Engineer: The surface this antibody Fv covers is a patch of strands and loops on a putative WD40-like transcription factor from Rosa chinensis.

The target sequence is: MKGLLSNSSSLTDGSKFITVSSDKKGLIFDGKTAEKIGELSSKDSHKGSIYALSWSPDGKQILTVSADKSAKVWDICEDGNGKVN

The starting Fv is: VH: EVQLQESGPSLVKPSQTLSLTCSVTGDSDIYYLYSWIRKFPGNKLEYMGYINFLGETYYHPSLKSRISITRDTSKNQYYLQLNSVTTEDTATYYCARDLEGYWGQGTSVTVSS VL: DIVLTQSPATLSVTPGDSVSLSCRASQSVGKYLHWYQQKSHESPRLLIKYARVLESGIPSRFSGSGSGTDFTLSINSVETEDFGMYFCQQYDELPFTFGGGTKLEIK

Co-folded model of the target and the binder:
Amino acid sequence: MKGLLSNSSSLTDGSKFITVSSDKKGLIFDGKTAEKIGELSSKDSHKGSIYALSWSPDGKQILTVSADKSAKVWDICEDGNGKVN
Amino acid sequence: EVQLQESGPSLVKPSQTLSLTCSVTGDSDIYYLYSWIRKFPGNKLEYMGYINFLGETYYHPSLKSRISITRDTSKNQYYLQLNSVTTEDTATYYCARDLEGYWGQGTSVTVSS
Amino acid sequence: DIVLTQSPATLSVTPGDSVSLSCRASQSVGKYLHWYQQKSHESPRLLIKYARVLESGIPSRFSGSGSGTDFTLSINSVETEDFGMYFCQQYDELPFTFGGGTKLEIK
């Protein structure tokens, strides 16, 4: 589909997945329906391409690693969105 | 601001096909799931189905033989087709982007001779 | 299908009263229970998602609680604009289903 997704990571139980859209947004989806349930805050977005995404085992955090030489840990809020820790 | 608007006929004869359009304005992002929900006389709500951002559909089992949900992402429009309607399909039809709380105003459809 | 049973069917109150509306699911839906308000001739308005997360723009007098099978929508000090229908919806298992509604009306 348009906005080609380049990287993704699924939570171990398949209940959620995160991917990076072509415009470098981190988008979080329901694993069954692919309904968008949240996104990583654009305020604190990386300044370069994200080349690695990983969920914490408990699904409460996401690690992103970027070509800008930084890594960020995002807390997943109750509303479904991620904000930088 | 994101707005959803249903359009289509208000009166359809039994055995015909009901066709409705949901026009979405105020957002060009394609990463959303759109649902069709209807409200029968007597305030009973039924979730009819969805189309997600991947173009995958889900249909309520009771409707699966006669429902089709499609889209045109270039027009940001979502379509409902319900074949072989009966008077039991008389309802107000809504399109929605459920988790964001965006619902259209609804369109009243009567199925009658 | 998961059946949602809302009670009471009608609740008559005076503005200023505090009320609780019940929604019971036929099987656990975890926290995947949302609350809508619908006034006459309007579309449904999302109030609460995930059982207790208040939607942006919804007055703080509304709150939700519960998980699993038993859920409550509370309105602290009902205002005249709050009269109308209230529906719960489960979002855990397809087909997603709605409760039959509670009508909140002026006494």

Analyst: That patch mixes hydrophobic strand residues with charged loops. H: and L: mark the antibody's heavy and light chains, each numbered sequentially, and unprefixed residues are the target's. Every structure and effect here is computed, with no experimental confirmation.

Engineer: Does D to S at position H:98, with R to S at position L:52, raise binding?

Analyst: It doesn't; predicted binding falls sharply. In the parent sequence, H:D98 only grazes E35, while L:R52 forms a salt bridge with E78. Serine cannot supply that charge, but the mutant has no reliable pose and neither change is isolated.

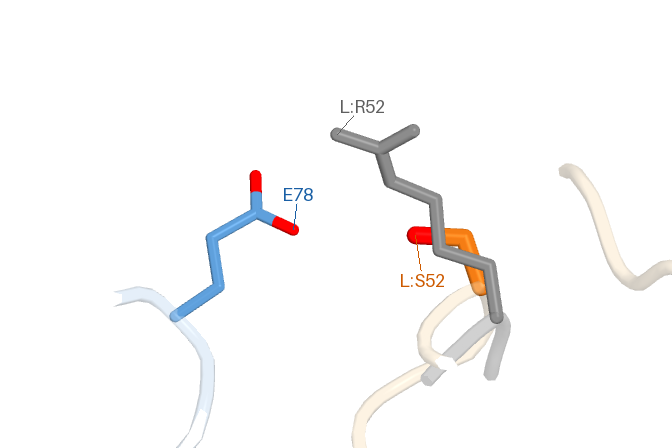
R to S at position L:52 beside E78, with the old side chain gray, the new one orange and target residues blue. Throughout, dashed lines are the polar contacts of just the one model drawn; the description keeps to bonds found in a majority of the models.

Engineer: Does L to N at position H:99 favour or disfavour binding?

Analyst: It favours predicted binding. The leucine in CDR-H3 rests against E35 and I37. Asparagine gives up I37, keeps E35 and adds a backbone hydrogen bond to it, so a small polar residue may suit this charged loop. The mutant becomes the parent sequence.

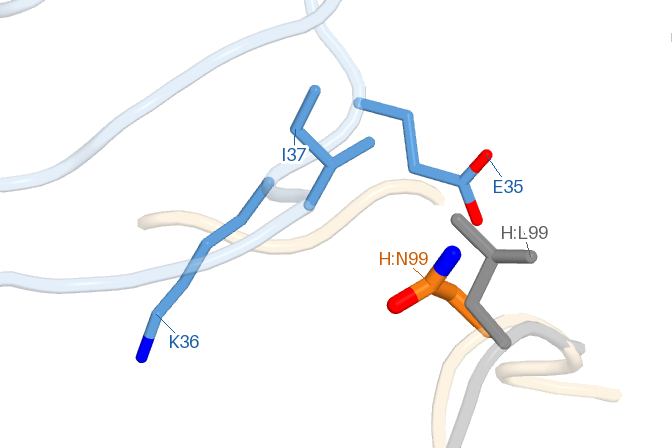
L to N at position H:99, with E35, K36 and I37.

Engineer: Could Y to V at position H:31 cost the binder some grip?

Analyst: Yes, the predicted grip loosens greatly, leaving no dependable pose. This CDR-H1 tyrosine hydrogen-bonds to the backbone of K2 and G3 and lies against G3, L5, L27 and F29. Valine probably lacks the reach, and it has no hydroxyl.

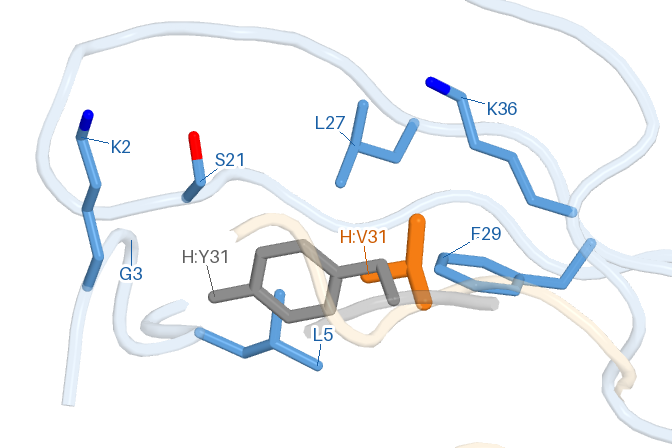
Y to V at position H:31, overlaid on the parent pose near G3, L5, L27 and F29.

Engineer: Sort Y in place of L at position H:33: stronger binder, weaker binder or no change?

Analyst: Much weaker, as modelled. The leucine fits against T33 and E35, and tyrosine yields no credible pose. The ring may be too bulky there.

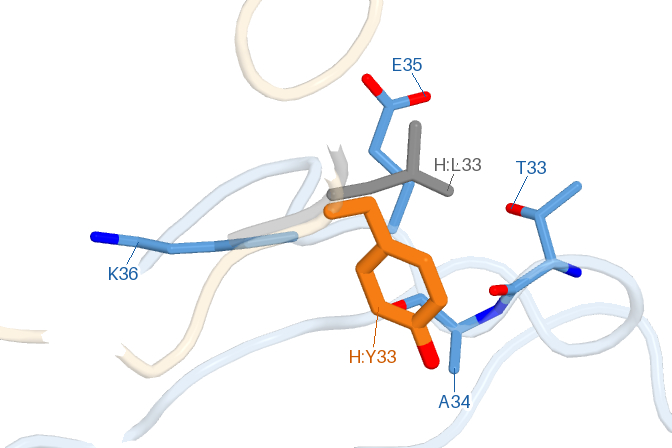
L to Y at position H:33, overlaid on the parent pose near T33 and E35.

Engineer: Suppose it is L to P at position H:33. What happens?

Analyst: Predicted binding decreases steeply, again without a settled pose. Proline is smaller and constrains the backbone, which suggests that the fit against T33 and E35 depends on shape as well as size.

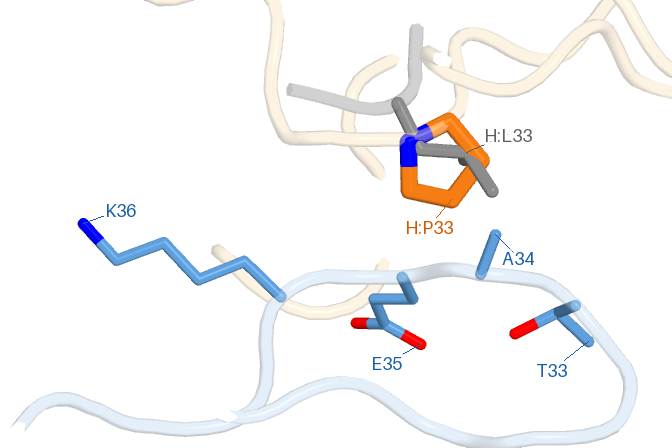
L to P at position H:33, with T33 and E35.

Engineer: Does Y to D at position H:32 raise binding?

Analyst: It doesn't; it lowers predicted binding. Tyrosine lies along K36, whereas aspartate hardly reaches it. An opposite charge apparently cannot replace a ring against the lysine's long side chain.

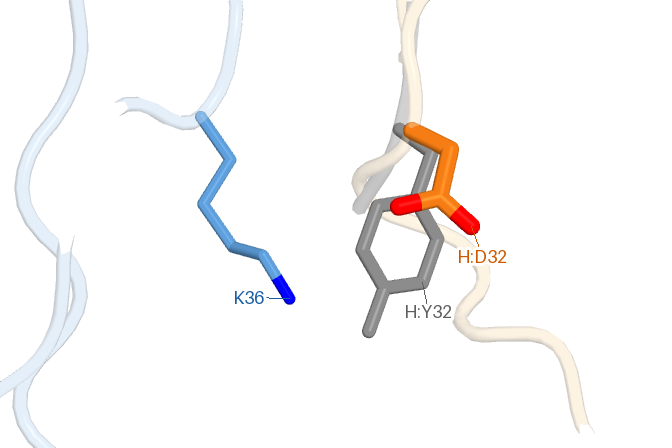
Y to D at position H:32, beside K36.

Engineer: How about Y to E at position H:32 with L to R at position H:33?

Analyst: The pair strongly disfavours modelled binding. Charges replace the residues resting on K36, T33 and E35. They look complementary to K36 and E35, yet no trustworthy pose emerges, and the blame cannot be divided.

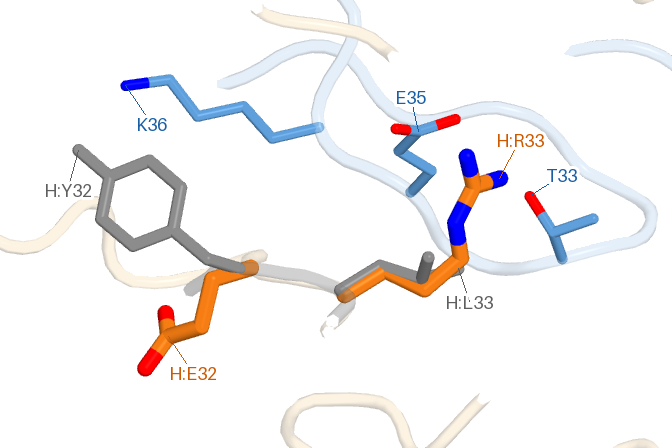
Y to E at position H:32 and L to R at position H:33, overlaid on the parent pose near T33, E35 and K36.

Engineer: Could N to D at position H:52 cost some grip?

Analyst: Yes, a great deal in the prediction, and the pose becomes uncertain. This CDR-H2 asparagine hydrogen-bonds to the T33 backbone and touches A34. Aspartate has a similar shape but swaps a hydrogen-bond donor for a negative charge, which may break that link.

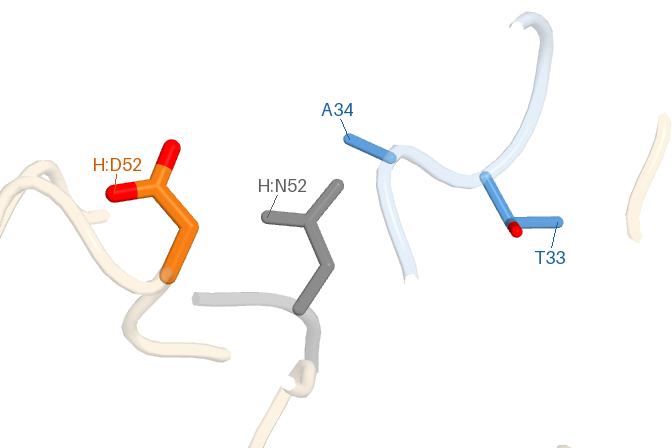
N to D at position H:52, with T33 and A34.

Engineer: Stronger, weaker or no change for N to D at position H:99 with K to N at position L:31?

Analyst: A weaker predicted binder. H:D99 contacts K36 instead of E35, perhaps repelled by the glutamate, and L:N31 loses the lysine's faint touch on E78. H:F53 trades L5 for F17, and hydrogen bonds from H:Y31 to G3 and L:Y91 to E35 disappear. Either change could be responsible.

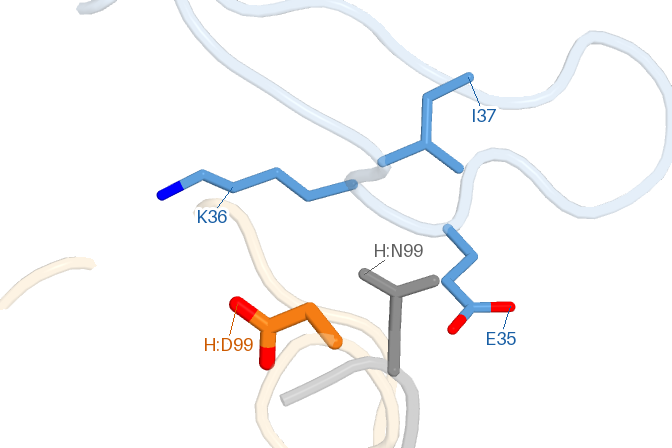
N to D at position H:99, with E35, K36 and I37.

Engineer: What happens with Y to V at position L:50?

Analyst: Binding is expected to decrease. The CDR-L2 tyrosine leans on D79, while valine merely brushes E78, and the hydrogen bond from L:Y91 to E35 goes too. Valine seems too short for this acidic loop.

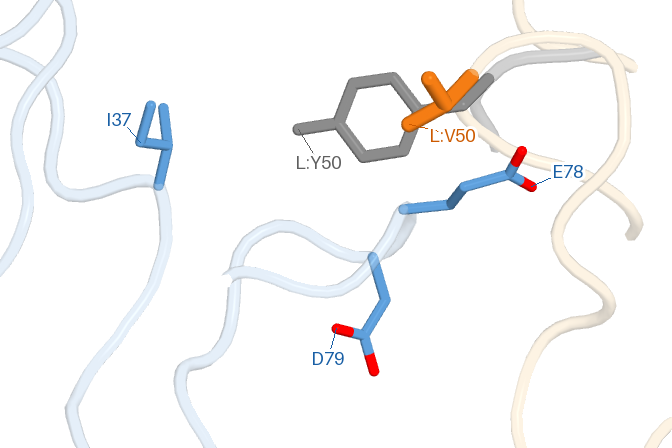
Y to V at position L:50, with I37, E78 and D79.

Engineer: Does L to Q at position H:33, together with Y to V at position L:50, raise binding?

Analyst: It doesn't; predicted binding drops heavily, with no convincing pose. The valine alone costs less, so glutamine probably adds harm by replacing the hydrophobic contact with T33 and E35.

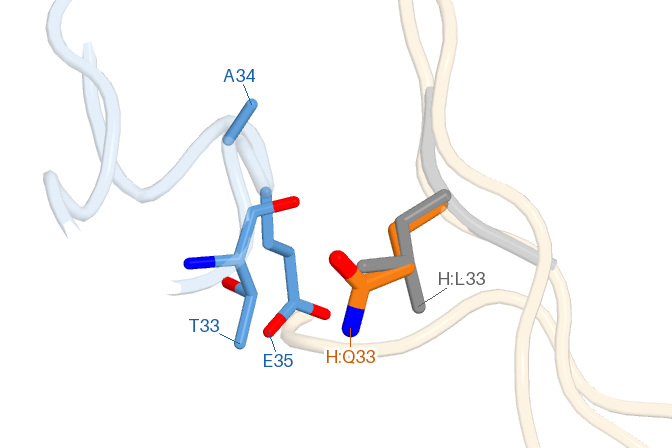
L to Q at position H:33, overlaid on the parent pose near T33, A34 and E35.

Engineer: Do Y to P at position H:31 and F to H at position H:53 favour binding?

Analyst: They disfavour it greatly in the model, which finds no reliable pose. Proline removes the tyrosine's hydrogen bonds and broad contact, while histidine puts a more polar ring where phenylalanine meets L5, F29 and A34. Both plausibly weaken the hold on the hydrophobic strands, though their shares are unknown.

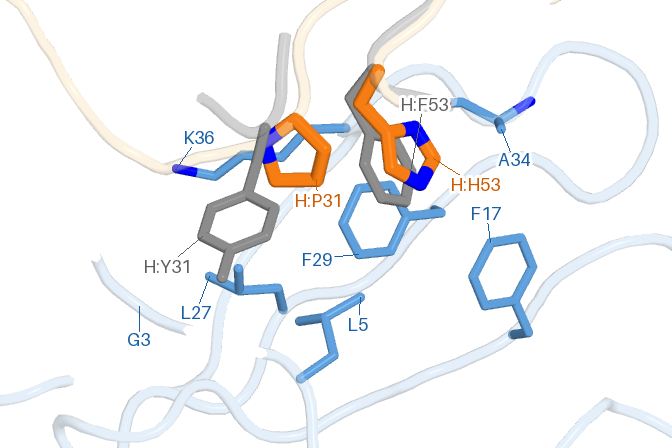
Y to P at position H:31 and F to H at position H:53, overlaid on the parent pose near L5, L27, F29 and A34.

Engineer: Could Y to K at position L:91 with F to Y at position L:96 cost some grip?

Analyst: No, the predicted grip tightens. In CDR-L3, a salt bridge from L:K91 to E35 replaces the tyrosine's hydrogen bond and packing, while L:96 skims T33 with either ring. H:N99 gains a hydrogen bond to the K36 backbone, and H:L33 leaves T33. The salt bridge is a plausible cause, but it is not isolated. Both changes join the parent sequence.

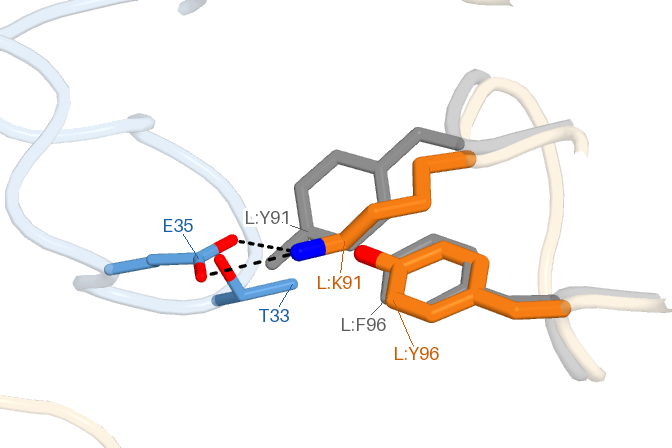
Y to K at position L:91 and F to Y at position L:96, with T33 and E35.

Engineer: Where do you sort N to E at position H:52 with N to S at position H:99?

Analyst: As a far weaker predicted binder. H:S99 keeps the E35 contact and K36 backbone bond, but H:E52 loses its hold on T33 and A34. The pose shifts, parting H:Y31 from F29, H:Y50 from T33 and H:F53 from A34, and bringing H:D29 near the like-charged D23. The glutamate is the likelier cause, given aspartate's effect there, though it never appears alone.

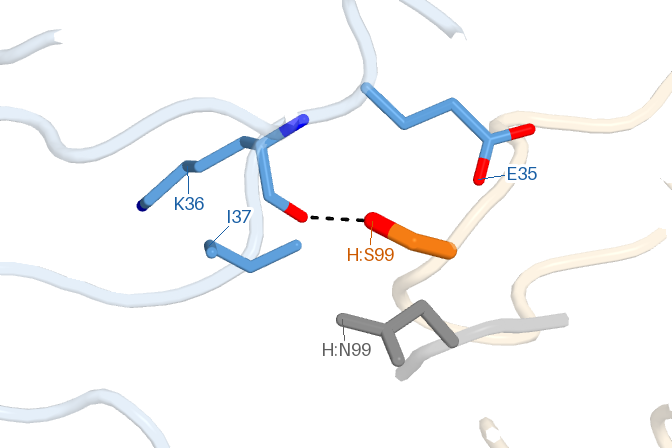
N to S at position H:99, with E35, K36 and I37.

Engineer: What happens with D to T at position H:98?

Analyst: Computed binding decreases sharply. Threonine turns a like-charge approach to E35 into a hydrogen bond, and L:Y32 gains contacts with D30 and K32. However, H:Y50 and H:N52 let go of the T33–A34 stretch. The aspartate may help position the binder's loops, though the local contacts don't show how.

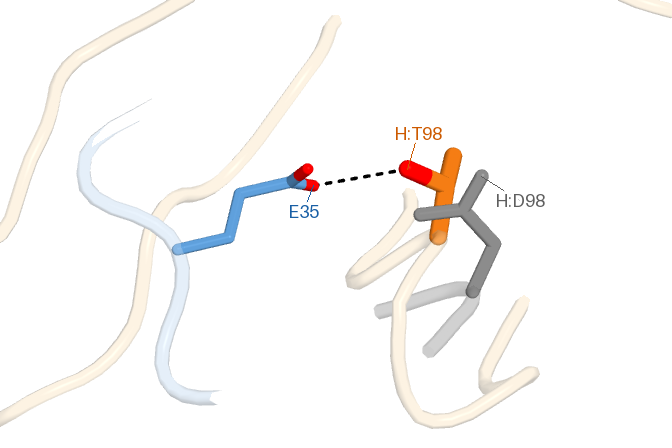
D to T at position H:98, beside E35.

Engineer: Does R to N at position L:52 raise binding?

Analyst: It doesn't; predicted binding is far lower. The E78 salt bridge vanishes, asparagine finds no lasting contact, and L:Y50 comes off D79. A long, positive side chain appears to secure this acidic loop.

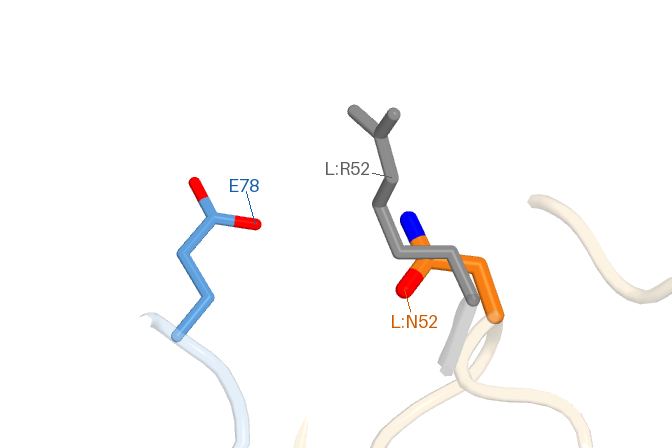
R to N at position L:52, beside E78.

Engineer: Does L to R at position H:54 favour or disfavour binding?

Analyst: It favours modelled binding, and this mutant becomes the parent sequence. Leucine grazes A34, and arginine only grazes A34 and F17. Elsewhere, H:Y32 gains a hydrogen bond to K36. Such light contacts leave the gain largely unexplained.

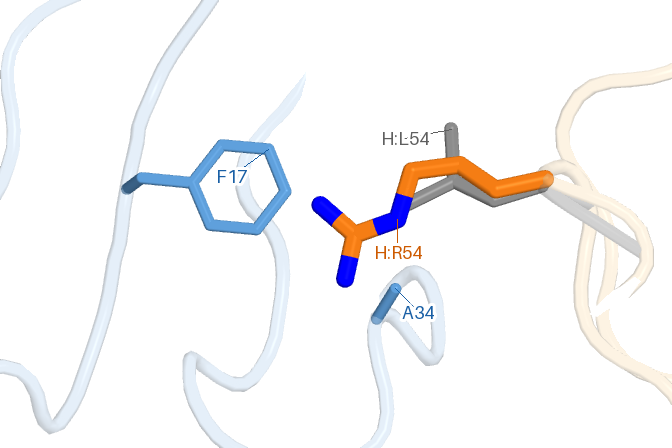
L to R at position H:54, with F17 and A34.

Engineer: Which design is best overall?

Analyst: That last mutant, which carries H:R54, H:N99, L:K91 and L:Y96. It is predicted to bind far better than the start, with moderate confidence in the interface.

Its sequence is: VH: EVQLQESGPSLVKPSQTLSLTCSVTGDSDIYYLYSWIRKFPGNKLEYMGYINFRGETYYHPSLKSRISITRDTSKNQYYLQLNSVTTEDTATYYCARDNEGYWGQGTSVTVSS VL: DIVLTQSPATLSVTPGDSVSLSCRASQSVGKYLHWYQQKSHESPRLLIKYARVLESGIPSRFSGSGSGTDFTLSINSVETEDFGMYFCQQKDELPYTFGGGTKLEIK

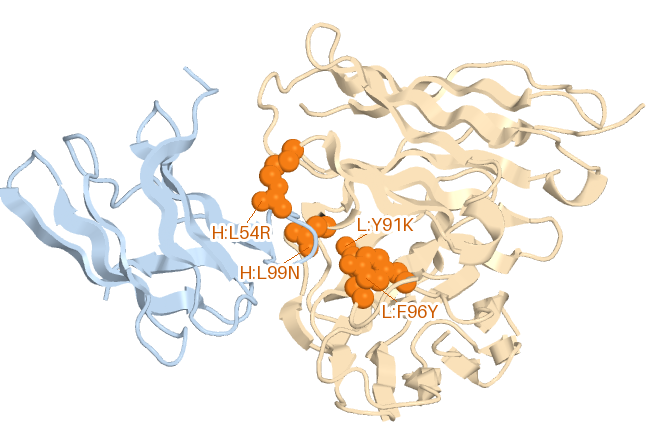
The final complex, with the target pale blue, the binder pale orange and side chains that differ from the start as orange spheres.

Engineer: What does this target want from a binder?

Analyst: The predictions favour aromatic rings on the hydrophobic strands, with H:Y31 over L5 and L27 and H:F53 over L5 and F29. Along the loop from T33 to K36, they favour tyrosine at H:32, leucine at H:33, and asparagines at H:52 and H:99 that bond to the target backbone. The acidic residues suit positive partners, L:R52 for E78 and probably L:K91 for E35, with L:Y50 resting on D79.

They argue against shrinking the tyrosines at H:31, H:32 and L:50, replacing H:L33, or putting acids at H:52 and perhaps H:99. They also favour keeping H:D98, despite its apparently awkward charge beside E35.